# Binding an exposed strand on a DUF397 protein

This site on a DUF397 domain-containing protein from Actinomadura posed a mixed chemical problem. A strand offered backbone hydrogen bonds amid long, positively charged arginine and lysine side chains, while a neighbouring helix presented a proline, a serine and another arginine. A binder had to fit the nonpolar patches while compensating polar groups for the water it displaced.

Target sequence: MGRLRIRSLKVGEDAYRWSAGHVHGPDGADCREVVRIARTGHRGRGLQVTFRPGRGLLVNDGYPMHDGLVWRAADDAPLNLHLPSVVRAVLDAAVERGWDTRSDLDLDGWELLDAVVARLPSAP

Starting minibinder, 70 residues: MIRSVEFEVNGHEITVQLYPDGEVVLSMDPPLEDAMNPTKKGEVVVNKNAPYADEIVRKLKENNVKVVVA

Predicted complex (target, then binder):
Amino acid sequence: MGRLRIRSLKVGEDAYRWSAGHVHGPDGADCREVVRIARTGHRGRGLQVTFRPGRGLLVNDGYPMHDGLVWRAADDAPLNLHLPSVVRAVLDAAVERGWDTRSDLDLDGWELLDAVVARLPSAP
Amino acid sequence: MIRSVEFEVNGHEITVQLYPDGEVVLSMDPPLEDAMNPTKKGEVVVNKNAPYADEIVRKLKENNVKVVVA
């Protein structure tokens, strides 16, 4: 019954509220990892990016064991949705796809994943 | 690579992520209104009138983060 913790994110002159966490429906079905981002003061839900498990698509292995981790099995490179740099990359990827930062939008996280990873600095 | 700095001030967990190009991304949990703003030059601007401003400045300096007080 926990609420997702609301956190702030500041990038440049823009301020956002965001949360990330595991969500499921009745009886523990329909488990998924969700990131929500909205401008501070936005009255709607803002952006919601959802990662649902599937073949080769992992989010806490269908049970909440590690909050915030998503990855494709073939990549073997977990992405931690609790890191502000990752959340910033999600935000930027959504904007590139046309999100105006001031509306409600639902996106499939797996469709964004390559764009998100591309926006993270690699090791030198 | 991104340099990540974490510290706590009065129950607020503060994360500062310093990008190689000088950009700064800030996250606060729970939020601390109007306390800090990032720059594109590897700096954090601290509002001198914000709650706990002196402690925030001290902890940023302790973690080798450039600070501007406004």
């Amino acid at each position: 019954m926990g609420r997702l913790r609301i956190r702030s994110l500041k990038v440049g002159e823009d301020a956002y509220r965001w949360s990330a966490g595991h969500v499921h429906g009745p009886d523990g079905a329909d488990c998924r990892e969700v990131v929500r981002i909205a401008r501070t003061g936005h009255r709607g839900r803002g952006l919601q990016v959802t990662f649902r498990p599937g073949r080769g698509l992992l989010v806490n292995d269908g049970y909440p064991m590690h909050d915030g981790l998503v990855w494709r099995a073939a990549d073997d490179a977990p992405l931690n949705l609790h890191l502000p740099s990752v959340v910033r990359a999600v935000l930027d990827a959504a904007v590139e796809r046309g999100w105006d930062t001031r509306s409600d939008l639902d996106l499939d996280g797996w469709e964004l994943l390559d764009a998100v990873v591309a926006r993270l600095p690699s090791a030198p | 690579m991104i340099r990540s700095v974490e510290f706590e001030v009065n129950g607020h967990e503060i994360t500062v992520q310093l990008y190689p190009d000088g950009e700064v991304v800030l996250s606060m949990d729970p939020p601390l209104e109007d306390a800090m703003n990032p720059t594109k030059k590897g700096e954090v601007v601290v509002n001198k009138n914000a709650p706990y401003a002196d402690e925030i400045v001290r902890k940023l300096k302790e973690n080798n983060v450039k600070v501007v007080v406004a």

All structures here were predicted, and every binding outcome was computed from their interfaces rather than measured.

## The paired strand and its flanks

In the starting model, the binder's third strand paired with the target strand, and its second strand lay against the target helix. The first candidate combined L26K, M28S and P38A. Binder Leu26 and Met28 had made backbone hydrogen bonds with target Lys10 and Ser8 respectively, and binder Met28 and Pro38 had rested against that lysine. With the starting design as the baseline, the mutations lowered predicted affinity. No reliable bound arrangement emerged. Removing packing around target Lys10 while adding a positive charge nearby may have been responsible.

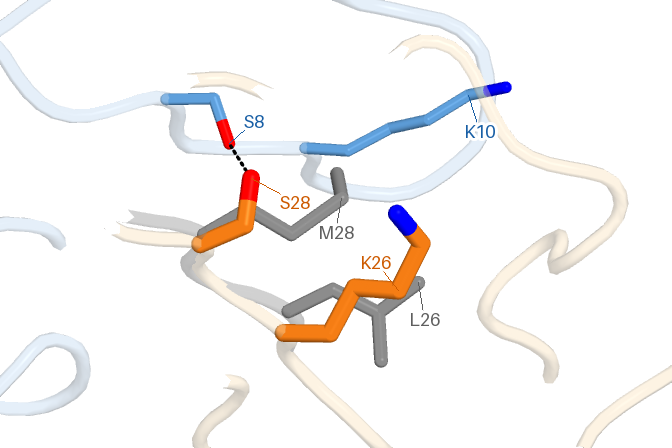
M28S and L26K beside target Ser8 and Lys10, with old side chains in gray, new ones in orange and target residues in blue. Here and below, any dashes link polar atoms that lie close in one sampled model; the discussion ignores those that don't recur across predictions.

The next candidate carried Q17E, S27D and P38M. Binder Gln17 had lain against target Pro84 and Ser85 and hydrogen-bonded to the serine. Binder Ser27 had bonded to target Trp18 and the Ser8 backbone, while binder Pro38 had touched target Lys10. The computed outcome, compared with the starting design, was a large loss. The binder could not be placed with confidence. Aspartate plausibly suited the enclosed position of a small hydroxyl poorly, although that mutation was not isolated.

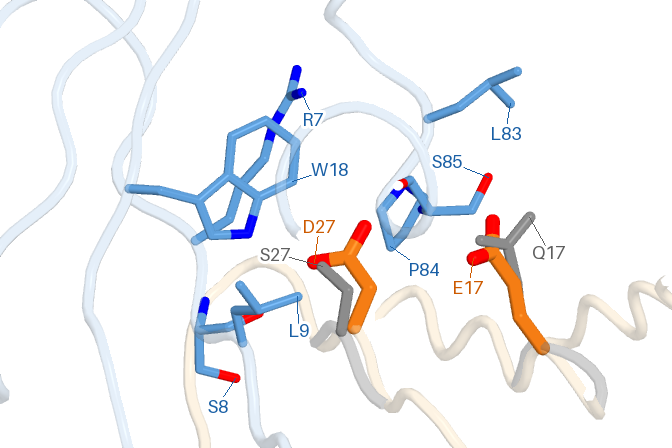
S27D and Q17E, laid onto the earlier design's pose, near target Ser8, Trp18, Pro84 and Ser85.

I2D altered a binder loop residue that had packed against target Pro121. The prediction flagged a loss of affinity, so the starting design remained the current lead. There was no dependable model of the new contacts, but a carboxylate would be a poor substitute for a hydrocarbon against a proline ring.

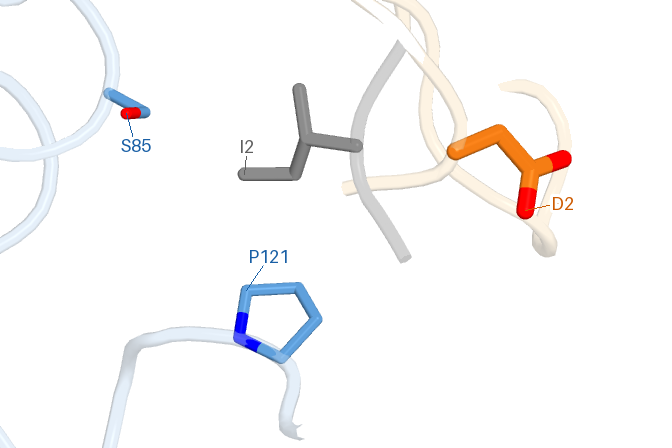
I2D, laid onto the earlier design's pose, with target Ser85 and Pro121.

## The salt bridges

D29E, D34K and P38K were tried together. Binder Asp29 had formed salt bridges with target Arg5 and Arg7. At target Lys10, binder Asp34 had made marginal contact and binder Pro38 had packed more closely. The predicted outcome was a large loss of affinity, with no trustworthy pose. Two new lysines near a positive target residue could have caused repulsion, and the longer glutamate could have misaligned the salt bridges.

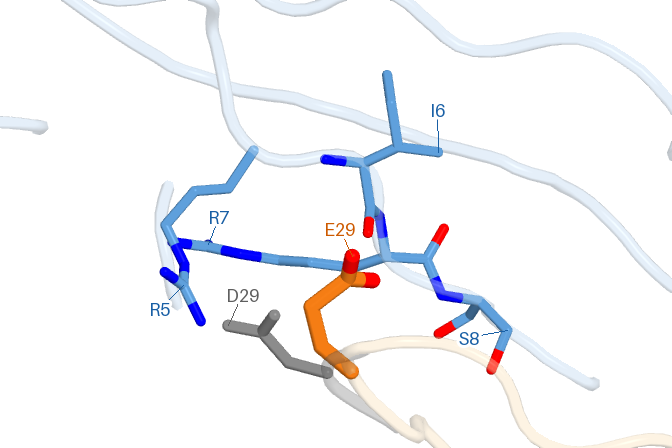
D29E, laid onto the earlier design's pose, beside target Arg5, Ile6, Arg7 and Ser8.

E23R reversed the charge of binder Glu23, the third-strand residue that had formed a salt bridge with target Arg88. This one change within the binder sharply decreased its predicted affinity, and the complex was no longer modelled with confidence. The likely cause was that an attractive pair had become two repelling arginines.

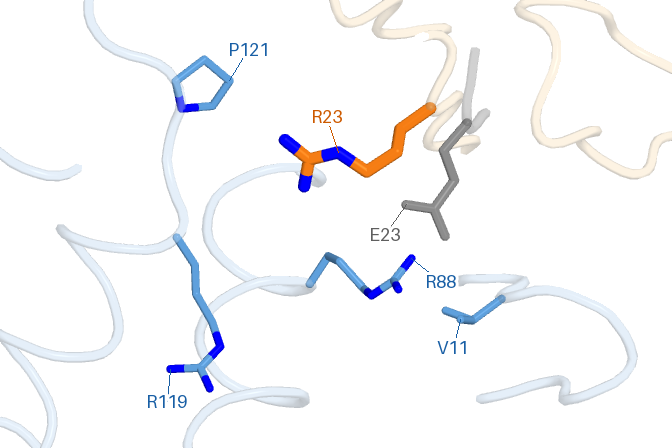
E23R with target Val11, Arg88, Arg119 and Pro121.

## Around target Ser8 and Lys10

M36L changed a residue in the binder's fourth strand whose backbone had hydrogen-bonded to target Lys10. The mutation was predicted to help binding greatly, and this candidate became the current lead. Leu36 kept the same bond, while binder Met28 stopped packing against the lysine, so the contacts did not explain the gain. The less flexible leucine may have steadied the binder's own fold.

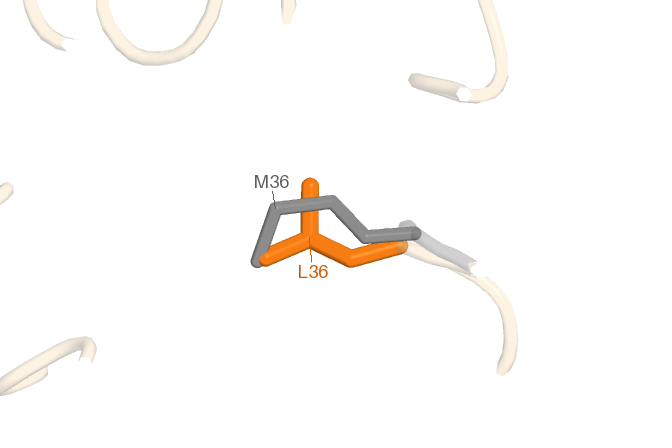
M36L, with no target residue close enough to be drawn.

With Leu36 carried forward, M28K replaced a binder residue that had bonded through its backbone to target Ser8. Taking the current lead as the baseline, it lowered predicted affinity steeply and left the pose unresolved. Lysine can make the same backbone bonds as methionine, which suggested a side-chain problem, perhaps positive charge close to target Lys10.

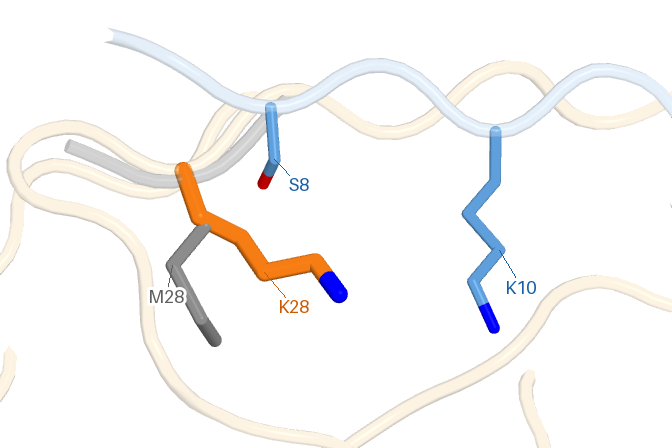
M28K next to target Ser8 and Lys10.

## The helix face and the binder's outer loop

Another candidate paired E23T with E33N. Binder Glu23 had bridged to target Arg88, whereas binder Glu33, in a loop, had only grazed target Arg17. Relative to the current lead, the modelled outcome was a heavy loss. No convincing complex was obtained. Losing the Arg88 bridge was a likely contributor, though removing a second acid from this positive neighbourhood may also have mattered.

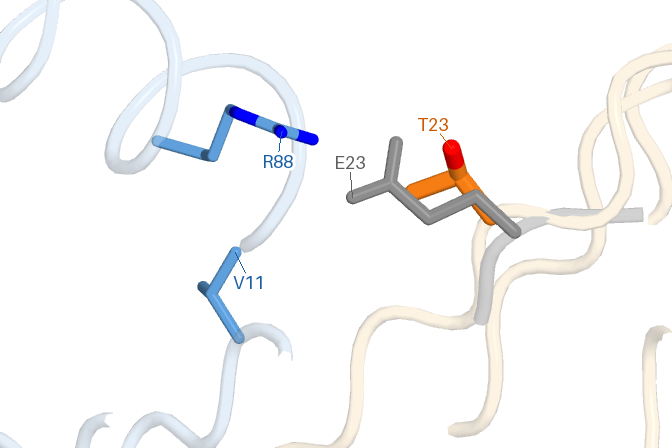
E23T, laid onto the earlier design's pose, with target Val11 and Arg88.

Q17M, Y19Q and M28S followed. Binder Gln17 had engaged target Pro84 and Ser85, binder Tyr19 had leaned on target Pro121, and binder Met28 had paired with target Ser8. The prediction indicated about the same affinity, and the mutations were not kept.

Met17 preserved the helix packing without the hydrogen bonds, and Gln19 only just reached target Arg88. Ser28 retained the backbone pairing and added a side-chain bond to target Ser8. Elsewhere, binder Glu33 gained a salt bridge with target Arg17, and binder Asp29 packed against target Arg5. Gains and losses may have cancelled.

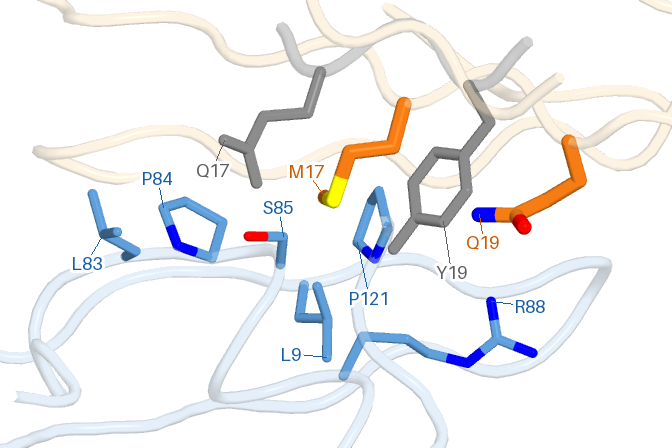
Q17M and Y19Q near target Pro84, Ser85, Arg88 and Pro121.

E23N put a shorter, neutral amide in place of the binder's salt-bridge partner for target Arg88. The predicted result was a loss of affinity. Asn23 scarcely contacted the arginine, and renewed packing of binder Met28 against target Lys10 did not make up the difference. Alongside the arginine and threonine variants, this suggested that position 23 depended on glutamate's charge, and possibly its reach.

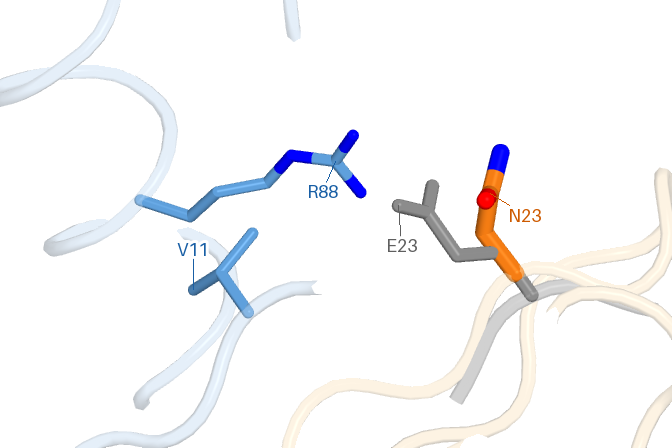
E23N beside target Val11 and Arg88.

T15N, Y19Q and N37F altered three separate contacts: binder Thr15 against target Pro84, binder Tyr19 against target Pro121, and a hydrogen bond from binder Asn37 to target Lys10. Together they greatly decreased the binder's expected affinity, leaving its placement uncertain. Y19Q had been tolerated in another combination, so suspicion fell more on T15N and N37F, without separating them.

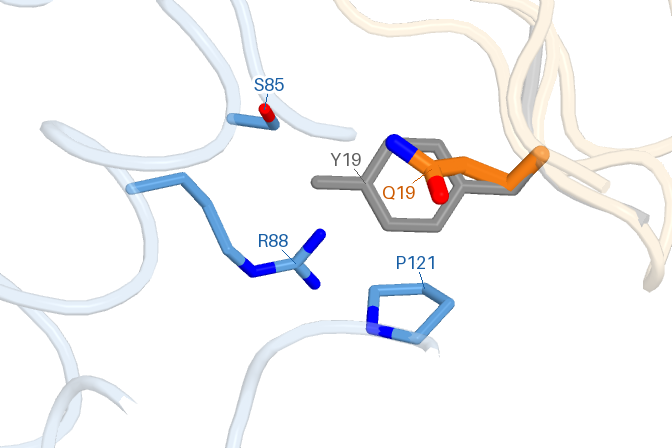
Y19Q, laid onto the earlier design's pose, with target Ser85, Arg88 and Pro121.

T15L, Q17L and Y19K resurfaced the binder's second strand, where the original residues had met target Pro84, Ser85 and Pro121. The combination was predicted to hurt binding severely, and it yielded no reliable pose. Leucine could not reproduce the hydrogen bonds of binder Gln17, but neither could the methionine tolerated earlier. Crowding by the leucines, or a lysine near target Arg88, therefore seemed more plausible.

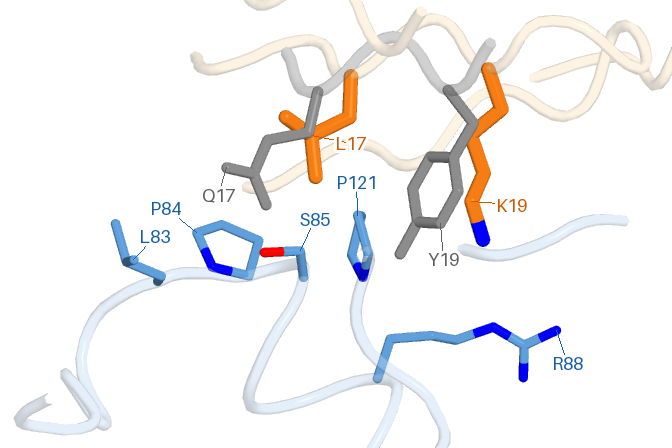
Q17L and Y19K with target Pro84, Ser85, Arg88 and Pro121.

The next candidate contained M1E, Y19N and E33F. Binder Met1 had lacked a steady target contact, binder Tyr19 had touched target Pro121, and binder Glu33 had brushed target Arg17. Against the current lead, the mutations lowered computed affinity by a wide margin.

Glu1 remained uninvolved, and Asn19 made only a faint contact with target Arg88. Phe33 packed against target Arg7 and Ser8 and bonded through its backbone to target Lys10. Binder Glu13 gained a salt bridge to target Arg7, but binder Asp29 and Pro31 lost their packing there. The phenyl ring may have rearranged the loop unfavourably, though the contacts did not clearly account for so large a loss.

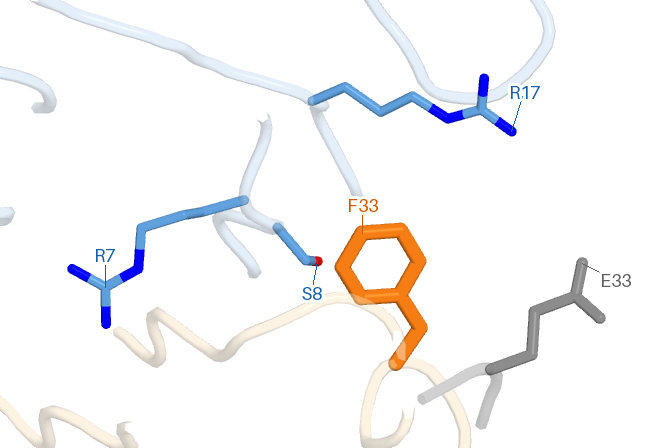
E33F beside target Arg7, Ser8 and Arg17.

## From the helix to the target's N-terminal loop

Q17E was next combined with P30S. Binder Gln17 had packed against target Pro84 and Ser85 and bonded to the serine's backbone and side chain, while binder Pro30 had skimmed target Ile6. Compared with the current lead, the predicted outcome was a gain, and both mutations were carried forward.

Glu17 kept the glutamine's contacts, and Ser30 lightly touched target Ile6, Ser8 and Arg17. Binder Glu13 gained salt bridges with target Arg5 and Arg7, although some packing on target Arg7 and a bond to target Ser8 disappeared. A carboxylate may have accepted the helix's hydrogen bonds more strongly, or removing proline may have let the loop adjust. The result also suggested that Q17E alone had not caused the earlier loss with S27D and P38M.

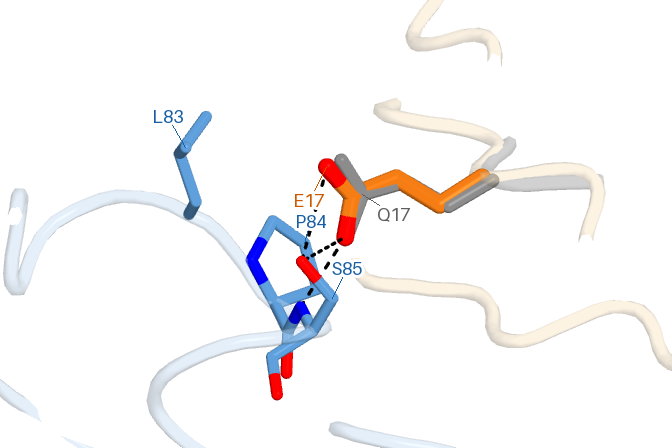
Q17E with target Leu83, Pro84 and Ser85.

S4T, V24I and N37K came next. Binder Ser4 and Val24 had made glancing contacts with target Leu83 and Lys10 respectively, and binder Asn37 had hydrogen-bonded to that lysine. The prediction flagged an affinity gain, making this candidate the current lead.

Thr4 had no steady target contact, and Ile24 and Lys37 only brushed target Lys10. The new interactions lay elsewhere. The backbone of binder Gly11 bonded to target Arg5, and binder Ser30 packed and paired its backbone with target Ile6, while binder Glu33 lost a bond to target Ser8. The mutations may have reseated the binder and extended the strand pairing, but none could be credited individually.

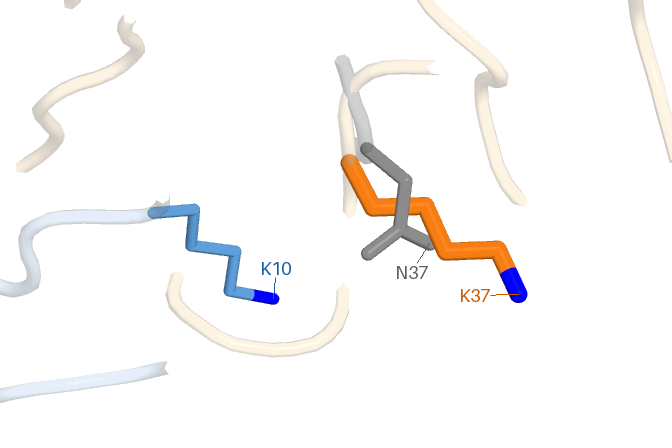
N37K beside target Lys10.

## Between the target's strand and helix

V25T introduced a hydroxyl, with little change in shape, where binder Val25 had packed against target Val11 and Pro84. The predicted outcome was a loss of affinity. Thr25 stayed against target Pro84 and gained packing and a hydrogen bond with target Arg88, but gave up target Val11. Binder Tyr19 lost the bond it had by then formed with that arginine, and binder Ser30 stopped packing against target Ile6. The hydroxyl apparently traded one hydrogen bond for another at the cost of nonpolar contact.

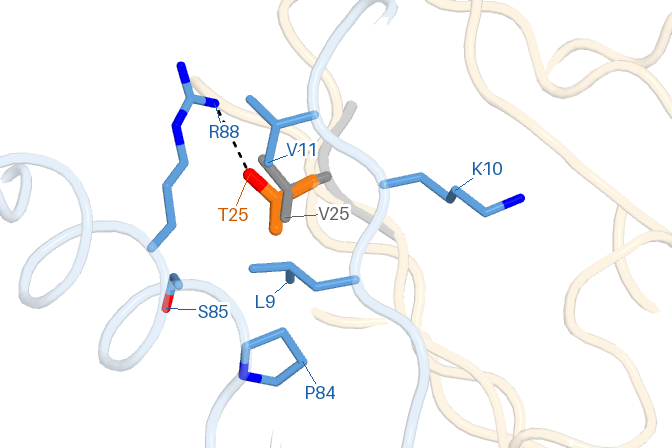
V25T among target Leu9, Val11, Pro84, Ser85 and Arg88.

E17D, Y19Q and P38D were tested together. Binder Glu17 had engaged target Pro84 and Ser85, binder Tyr19 had touched target Ser85 and bonded to target Arg88, and binder Pro38 had rested on target Lys10. These changes within the binder greatly decreased its modelled affinity.

Asp17 kept the same kinds of contact, Gln19 bonded to target Ser85 and touched target Pro121, and Asp38 merely grazed target Gly12. Despite some new contacts elsewhere, binder Glu13 lost its bridge to target Arg7, and packing against target Val11 and Ile6 was lost. The shorter acid or the missing proline and aromatic ring may have shifted the whole sheet.

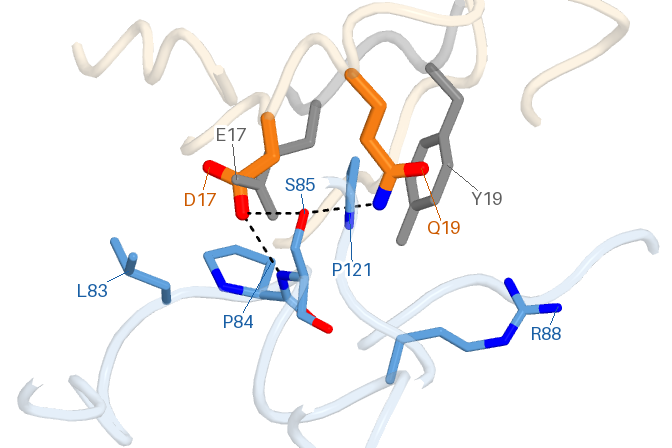
E17D and Y19Q near target Pro84, Ser85, Arg88 and Pro121.

## The interface as a whole

The best design carried S4T, Q17E, V24I, P30S, M36L and N37K. It was predicted to bind far better than the start, and its interface was modelled with confidence.

Final sequence: MIRTVEFEVNGHEITVELYPDGEIVLSMDSPLEDALKPTKKGEVVVNKNAPYADEIVRKLKENNVKVVVA

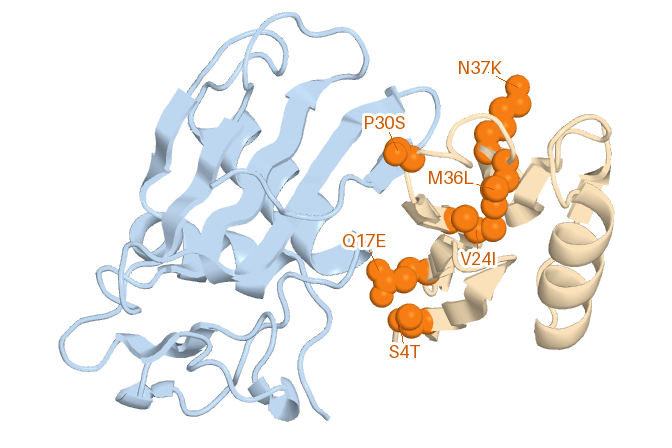
The final complex, with the target in pale blue, the binder in pale orange and side chains that differ from the start as orange spheres.

The predictions favoured backbone pairing from binder positions 26, 28 and 30 to target Lys10, Ser8 and Ile6, with acids placed to meet the surrounding arginines. Binder Glu23 opposite target Arg88 had the clearest support. In the final model, binder Glu13 and Asp29 also met target Arg5 and Arg7, and binder Glu33 met target Arg17.

Nonpolar side chains were preferred at binder position 2, against target Pro121, and at position 25, against target Val11 and Pro84. Leucine was strongly favoured over methionine at binder position 36. Less direct evidence, from combined mutations, supported a small hydroxyl at binder position 27, glutamate at 17, tyrosine at 19 and proline at 38.

The predictions argued against removing the charge at binder position 23, making positions 2 or 25 polar, and placing lysine at 28. Lysines at binder positions 19, 26, 34 and 38 appeared only in losing combinations, whereas one at 37 was accommodated, so the cost of positive charge seemed to depend on where it pointed.